User: The target is a bacterial hemerythrin domain-containing protein: MPTKTPSKNVPANSSRSNSAPDAIELLESDHREVEALFEKFESARNDATKRKIAEDVCNALAVHAQVEEEIFYPACREAGVDSDLMNEAAVEHASAKELIAQILGGSGDEMWEAKVIVLSEQIEHHVEEEEGEMFVKARKAGLDSAKLGQRMAARKAELQASVATSPSKPAASPRATKAK

The starting design is a 66-residue minibinder: QSSSAIIRAIVQAFIQAIIEFMEYIMKERKKNGGDPDEDRRRIKEFAKEVLREFFRAYREYRRAAQ

The predicted pose of the binder on its target:
């Protein structure tokens, strides 16, 4: 009997036959990463550390949203998943992108921390809507696909590399490599 | 199409207005020796309520327009 899908807190795939995440597992993993970054932001005490975490989470969100818009949402629409869900998600993405642009472009802005707090609340709402409804319907439509996940992972890796080498703007990631 | 673009523009303006309002609040609290953890908590509560109400109204608008 099929009893479960892997979750973030399961020791996923280290010795199992299926080691690559499917499309929805990839997105859920991104959501957990972003949530962890927001938690680190809230517990950090000095501004330099907070700014670095803020840049990391903004870049992760920009990459995540673009993979969804380019690959996942079109696949959902093609499979007949409610277009209203993708339409609402697109509005939420537009709102988040505006905050992200202000956070990354206004590093001398004294309200940057407040903007990160507002972004975190908006992302919480967005994740709840996706995981509570869109992803449930997407799984029923067969979009928990390893093949789709491979396309999305490849695109994510390309976008992450592009962020690291952004041409001139300080919007580029501050090299969150310090964590490891 | 044009109504979707207008809604996106309104969302952007609303976010900007929220940020500017919170900028004033945080400056006043810092000037008065306010507690940074309390400032963060109030900002989170404000952002949560305002964003939740906005997207709730947007969903109702979209469903009624179908």
């Amino acid at each position: 009997m099929p009893t479960k899908t892997p979750s973030k807190n399961v020791p996923a795939n280290s010795s199992r036959s299926n080691s690559a995440p499917d499309a929805i597992e990839l997105l859920e993993s991104d959501h957990r990463e972003v949530e962890a970054l927001f938690e680190k932001f809230e517990s950090a005490r000095n501004d330099a550390t907070k700014r670095k975490i803020a840049e990391d989470v903004c870049n992760a969100l920009a990459v995540h949203a673009q993979v969804e818009e380019e690959i996942f949402y079109p696949a959902c629409r093609e499979a007949g998943v409610d277009s209203d869900l993708m339409n609402e998600a697109a509005v939420e993405h537009a709102s988040a992108k505006e905050l992200i642009a202000q956070i990354l472009g206004g590093s001398g802005d004294e309200m940057w921390e407040a903007k990160v707090i507002v972004l975190s609340e908006q992302i919480e709402h967005h994740v709840e809507e996706e995981e509570g409804e869109m992803f449930v319907k997407a799984r029923k439509a067969g979009l928990d696909s390893a093949k789709l996940g491979q396309r999305m992972a490849a695109r994510k890796a390309e976008l992450q590399a592009s962020v690291a080498t952004s041409p001139s703007k300080p919007a580029a990631s501050p090299r969150a490599t310090k964590a490891k | 199409q044009s109504s979707s673009a207008i809604i996106r523009a309104i969302v952007q303006a609303f976010i900007q207005a929220i940020i500017e309002f919170m900028e004033y609040i945080m400056k006043e609290r810092k000037k008065n020796g306010g507690d940074p953890d309390e400032d963060r908590r109030r900002i989170k509560e404000f952002a949560k309520e305002v964003l939740r109400e906005f997207f709730r109204a947007y969903r109702e608008y979209r469903r009624a327009a179908q």

How does it sit?

Reply: Two binder helices lie against a helical face of the target. On helix 1, V11 touches target S95, I15 and I19 meet L99, and M22, E23 and M26 gather around M111. On helix 2, R40 and K44 rest on target I117, with K44 also forming a salt bridge to E42. Binder A47, K48, L51, F55 and Y58 continue across target V118, E121, Q122, H125, E92 and E88. All structures and binding effects here are computed predictions, not experimental measurements.

User: What does A47G+R59G+R62K do?

Reply: It is expected to hurt. On helix 2, A47 sits against target V118 and E121, R59 grazes H125 and E129, and R62 has no steady partner. The variant has no reliable pose. Glycines remove side-chain contact and may loosen the helix, but no single mutation can be blamed.

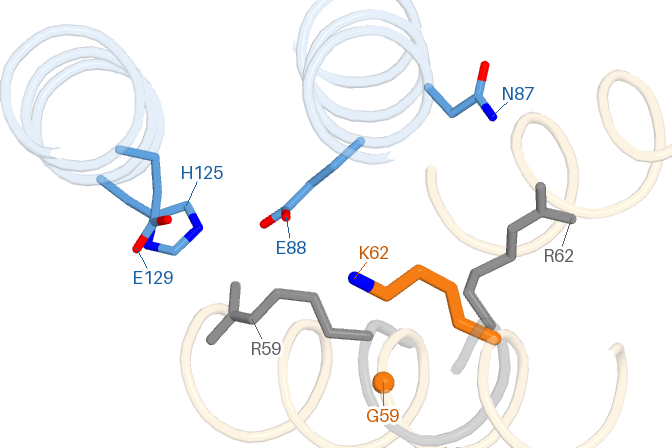
R62K and R59G are overlaid on the earlier pose near target N87, E88, H125 and E129, with old side chains gray, new ones orange and target residues blue. In every panel, a dashed line is a polar contact in that particular model; a bond that most other predictions lack is treated as absent in the text.

User: What about R40Y?

Reply: This is expected to hurt. Binder R40 lies on target I117, close to the like charge of K50. Tyrosine removes that apparent repulsion, yet the binder's placement becomes uncertain, so arginine may offer something a ring cannot.

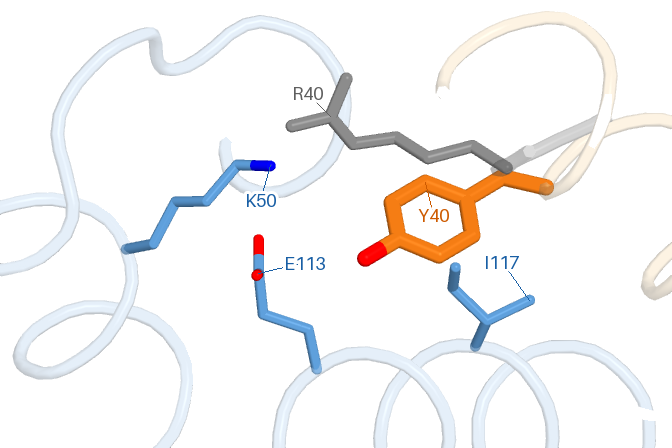
R40Y is shown with target K50, E113 and I117.

User: And L51E+R59S?

Reply: The pair is expected to hurt. Binder L51 rests against target E121 and Q122, while R59 brushes H125 and E129. No dependable pose remains. A glutamate beside E121 plausibly brings repulsion, though losing the arginine could also matter.

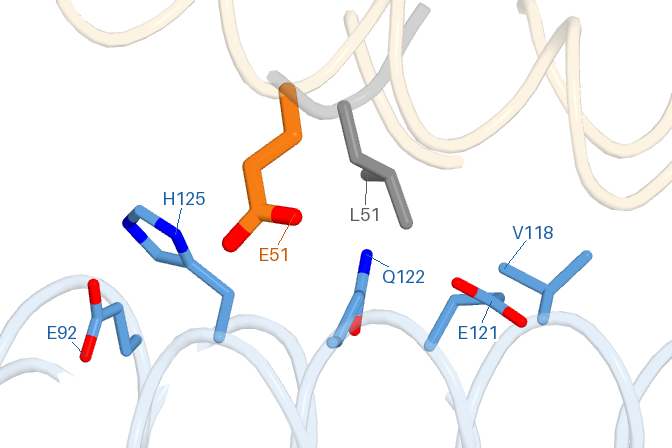
L51E is shown with target E92, V118, E121, Q122 and H125.

User: How does R62I fare?

Reply: It is expected to make little difference. Binder R62 has no steady contact, and isoleucine only skims target D84. A hydrogen bond appears between binder Q12 and target E98 without a net gain, so the starting sequence remains the working design.

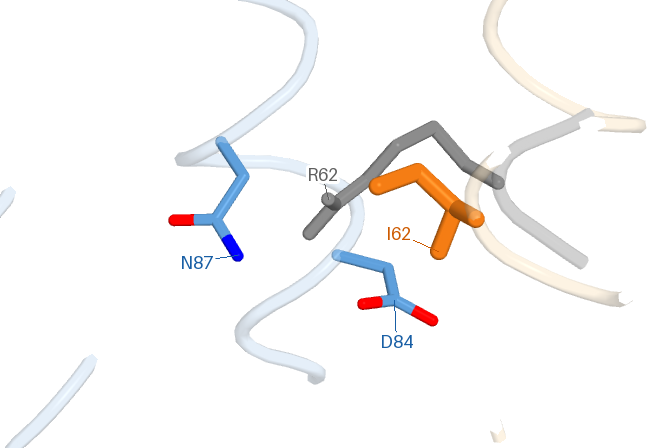
R62I is shown with target D84 and N87.

User: What happens with R59V?

Reply: R59V is expected to hurt. Binder R59 only grazes target H125 and E129, yet with valine the complex is no longer placed convincingly. All the designs replacing it lose a positive charge near an acidic surface, which may matter more than its light contacts suggest.

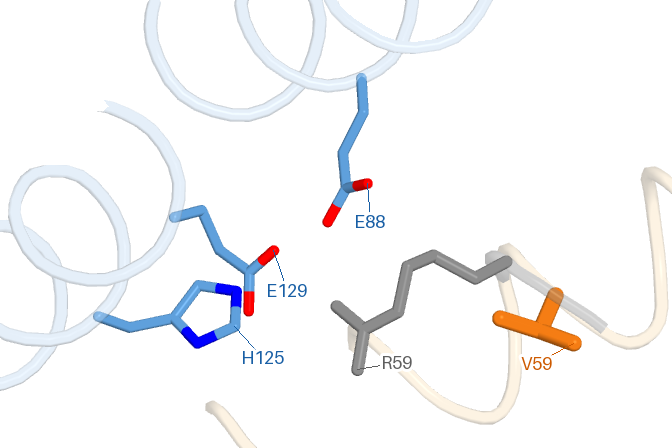
R59V is overlaid on the earlier pose near target E88, H125 and E129.

User: And Q12R+R40N?

Reply: Together they are expected to hurt. Q12, on binder helix 1, has no steady partner, while R40 leans on target I117. The resulting pose is uncertain. Asparagine may be too short to replace that contact, but its effect cannot be separated from Q12R.

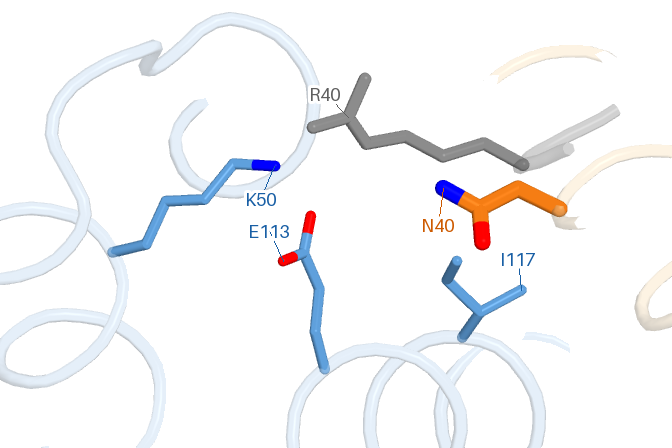
R40N is shown with target K50, E113 and I117.

User: What does F55M do?

Reply: It is expected to help. On helix 2, phenylalanine lies against target E92 and H125, whereas methionine meets E88 and E92. Binder K48 and L51 lose touch with E121, but on helix 1, V11 gains target A94, F14 gains S95 and I15 gains E98. The flexible side chain may let the helices settle more closely. F55M enters the working design.

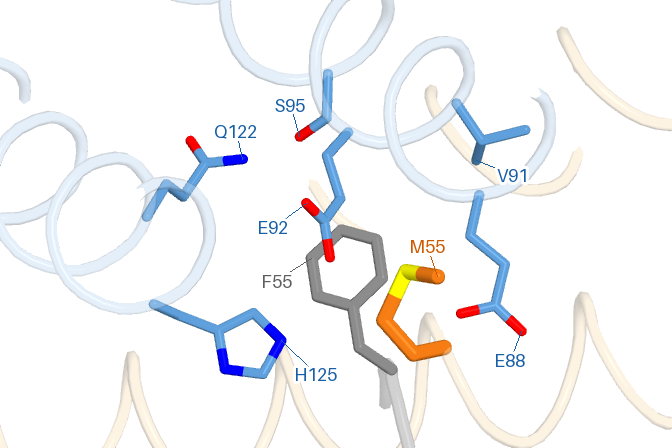
F55M is shown with target E88, V91, E92, S95, Q122 and H125.

User: What about K44Q?

Reply: That is expected to hurt. Binder K44 forms a salt bridge with target E42 and lies along I117 and E121. Glutamine leaves no trustworthy pose, probably because a neutral amide cannot supply the charge this acidic patch favors.

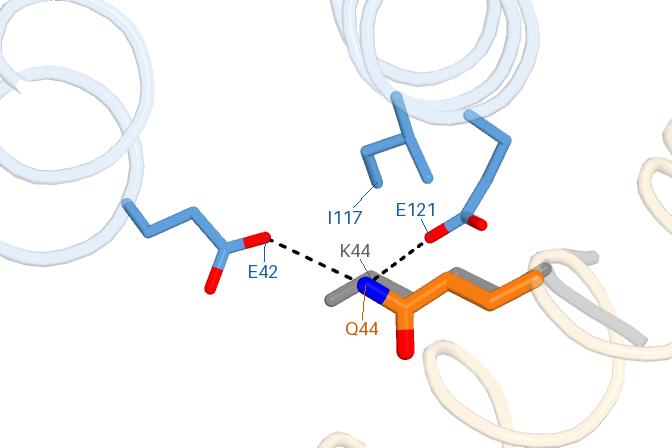
K44Q is shown with target E42, I117 and E121.

User: And R40A?

Reply: It is expected to hurt. Alanine removes the charge near target K50, but also the reach toward I117, and the pose becomes unreliable. Alongside the tyrosine and asparagine designs, this suggests that arginine's long, flexible chain or its charge outweighs any repulsion.

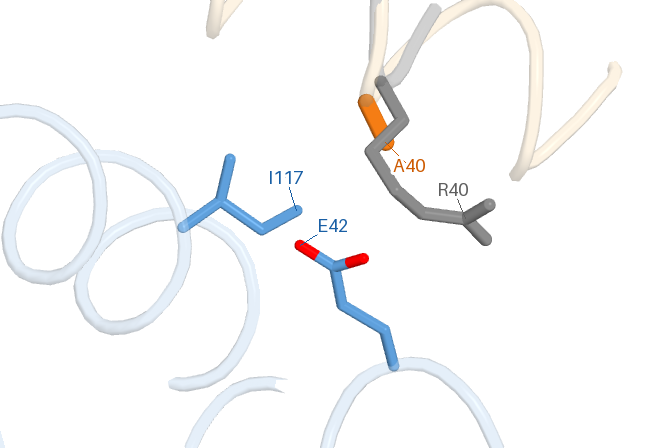
R40A is shown with target E42 and I117.

User: How does Y58F fare?

Reply: It is expected to hurt badly. Binder Y58, late in helix 2, lies against target E88 and V91, and phenylalanine gives no credible placement. Only a hydroxyl is lost. It may suit these polar surroundings, but the contacts do not explain so large an effect.

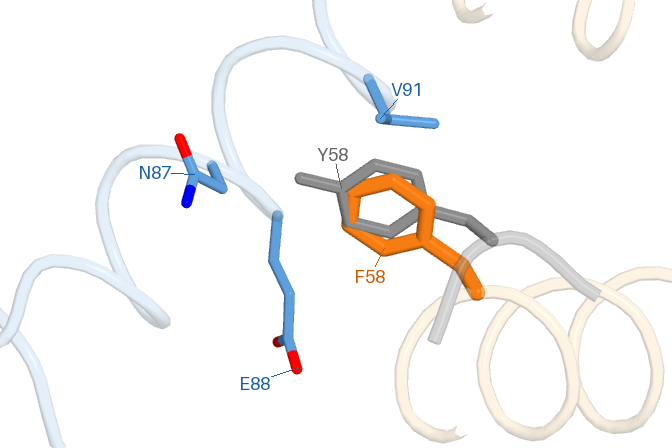
Y58F is shown with target N87, E88 and V91.

User: What about P36K+R62L?

Reply: This combination is expected to hurt. Binder P36 has no steady contact, but in the current working design R62 forms a salt bridge with target D84. The variant's pose is uncertain. Leucine cannot make that bridge, a plausible cost that was absent when R62I replaced an unpaired arginine, though P36K may contribute.

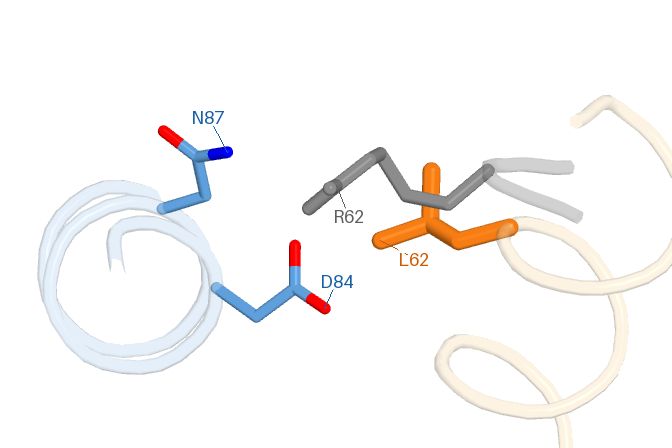
R62L is shown with target D84 and N87.

User: What does I43L do?

Reply: I43L is expected to help. On helix 2, isoleucine only brushes target A114, I117 and V118, while leucine settles against them. Branching farther from the backbone seems to fit this hydrophobic patch better. The working design takes I43L, despite losing a salt bridge between binder K30 and target E110.

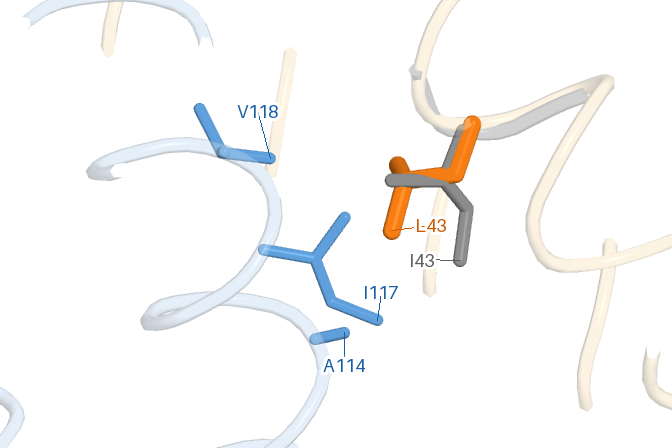
I43L is shown with target A114, I117 and V118.

User: And M26L+L51I+R63K?

Reply: The set is expected to help. Binder L26 keeps target M111 but gives up methionine's contact with E110. I51 keeps Q122 and H125 and adds E121, while position 63 has no steady partner either way. Binder I7 also reaches target V91. Better packing at 51 is a possible cause, but none of the mutations is isolated. All three carry forward.

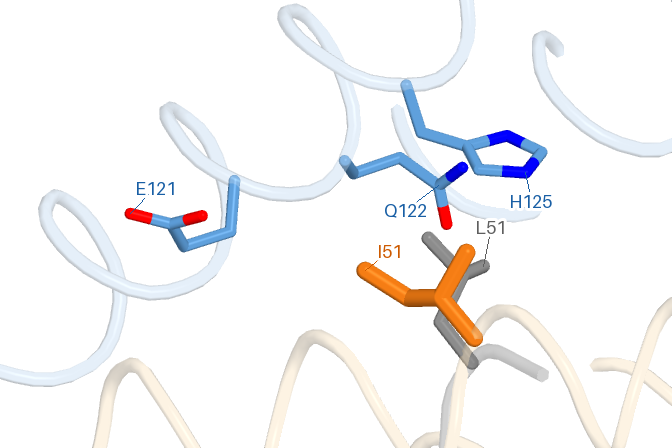
L51I is shown with target E121, Q122 and H125.

User: What happens with M22W?

Reply: It is expected to help. On helix 1, methionine touches target M111, A114 and K115. Tryptophan keeps M111 and A114 and donates a hydrogen bond to the backbone of E110, which may anchor it. Binder L26 loses M111, but I19 picks it up, V11 reaches E98 and F14 reaches V118. W22 joins the working design.

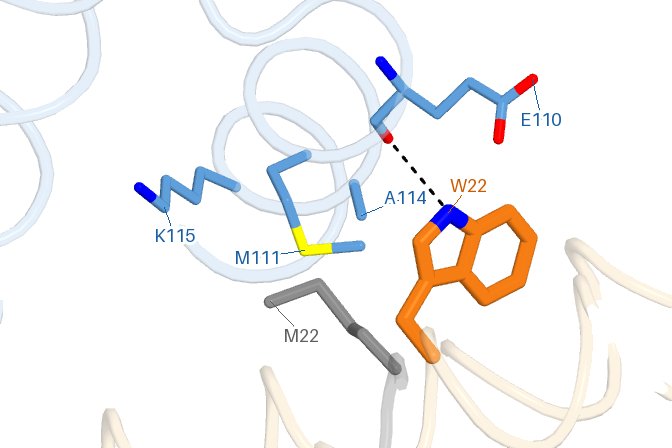
M22W is shown with target E110, M111, A114 and K115.

User: And R8Q?

Reply: No real change is expected. R8, early in binder helix 1, has no steady partner, and glutamine just grazes target A94. The position seems peripheral, and R8 stays.

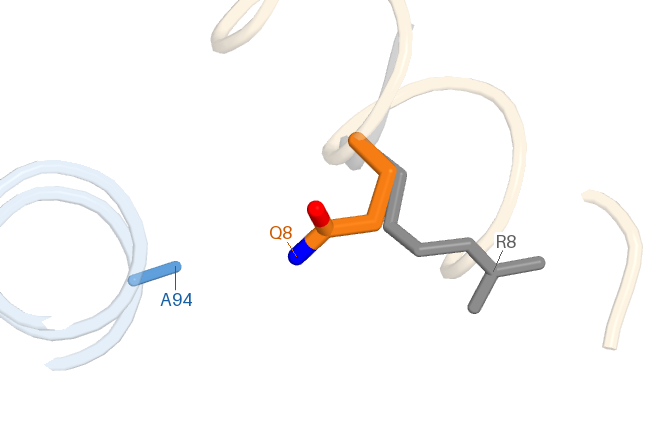
R8Q is shown with target A94.

User: What does Y58F do in this working design?

Reply: It is expected to hurt, though less than before. Phenylalanine keeps target E88 and V91 and adds N87, and binder M55 gains H125. However, binder F14 loses V118 and K48 loses E121. Both comparisons suggest that the hydroxyl matters, perhaps for how the binder sits, so Y58 stays.

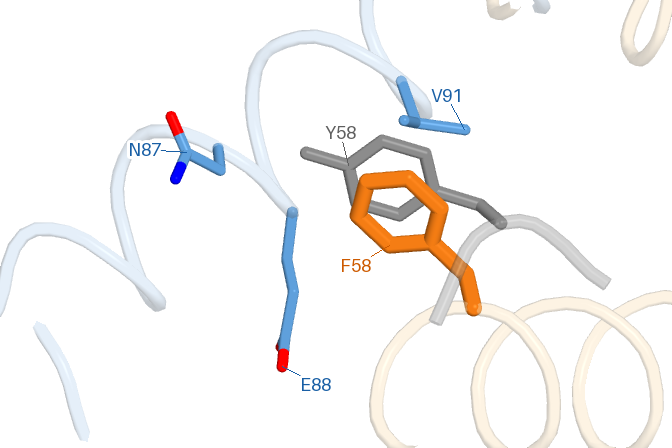
Y58F is shown with target N87, E88 and V91.

User: And P36K alone?

Reply: Its expected effect is about neutral, so it is not kept. Neither residue steadily touches the target from the start of helix 2. This points toward R62L as the cost in the earlier pair, although the surrounding sequence has since changed.

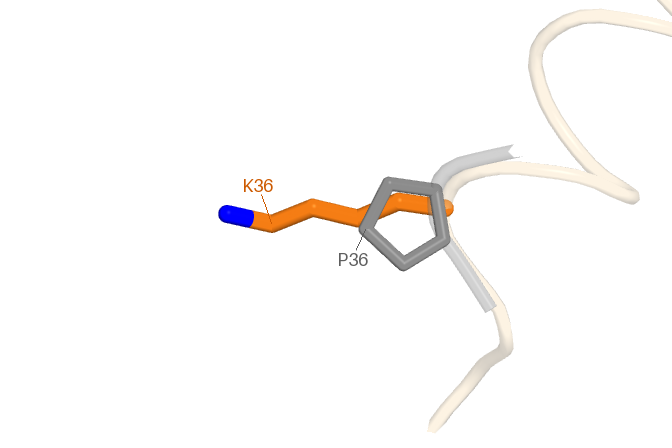
P36K is shown with no target residue close enough to draw.

User: How does W22I+K44R fare?

Reply: The pair is expected to help, and both carry forward. Binder I22 keeps target M111 and A114 but gives up the backbone hydrogen bond. R44 retains the E42 bridge and the packing on I117 and E121, and adds a salt bridge to E121. Binder L26 regains M111 and K30 bridges to E110 again, while I7 loses V91, V11 loses E98 and F14 loses V118. Arginine's broad charged group may span the acids better, and the smaller I22 may make room for its neighbors, but the credit cannot be divided.

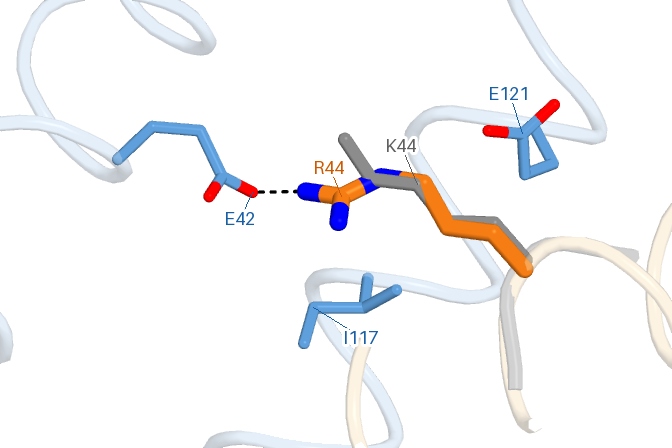
K44R is shown with target E42, I117 and E121.

User: Which design is best overall?

Reply: The one just described, which is predicted to be far better than the start and has a confidently modelled interface. It carries M22I+M26L+I43L+K44R+L51I+F55M+R63K.

Its sequence is: QSSSAIIRAIVQAFIQAIIEFIEYILKERKKNGGDPDEDRRRLREFAKEVIREFMRAYREYRKAAQ

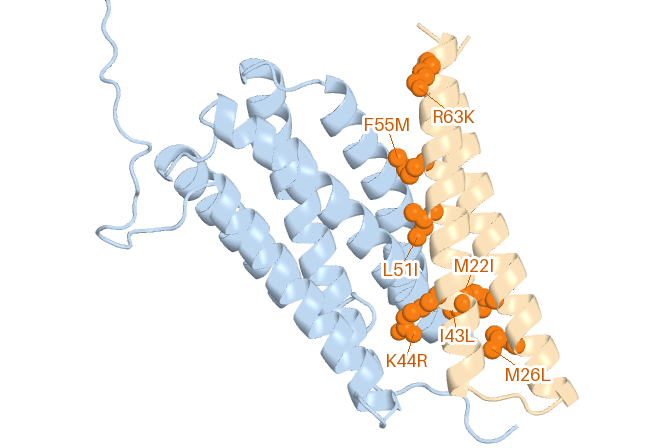
The final complex has the target in pale blue, the binder in pale orange and side chains that differ from the start as orange spheres.

User: What does this target want from a binder?

Reply: The predictions favor a hydrophobic center flanked by positive charges. Binder I18, I19, I22, L26 and L43 cover the patch formed by target M111, A114, I117 and V118, with leucine preferred over isoleucine at 43. Position 22 accommodates either tryptophan or isoleucine. Binder V11, F14 and I15 cover target A94, S95, E98 and L99. Along helix 2, the favored design has small A47, nonpolar I51 and F54, flexible methionine at 55 and tyrosine at 58.

Long basic side chains meet the target's acids: binder R44 pairs with E42 and E121, K30 with E110, R59 with E88, and R62 with D84 and E88. R40 is favored despite nearby target K50.

The predictions argue against replacing R40 or R59, neutralizing position 44 or removing the hydroxyl of Y58. Glycine at 47, glutamate at 51 and leucine at 62 are also suspect, though each appears only alongside other mutations.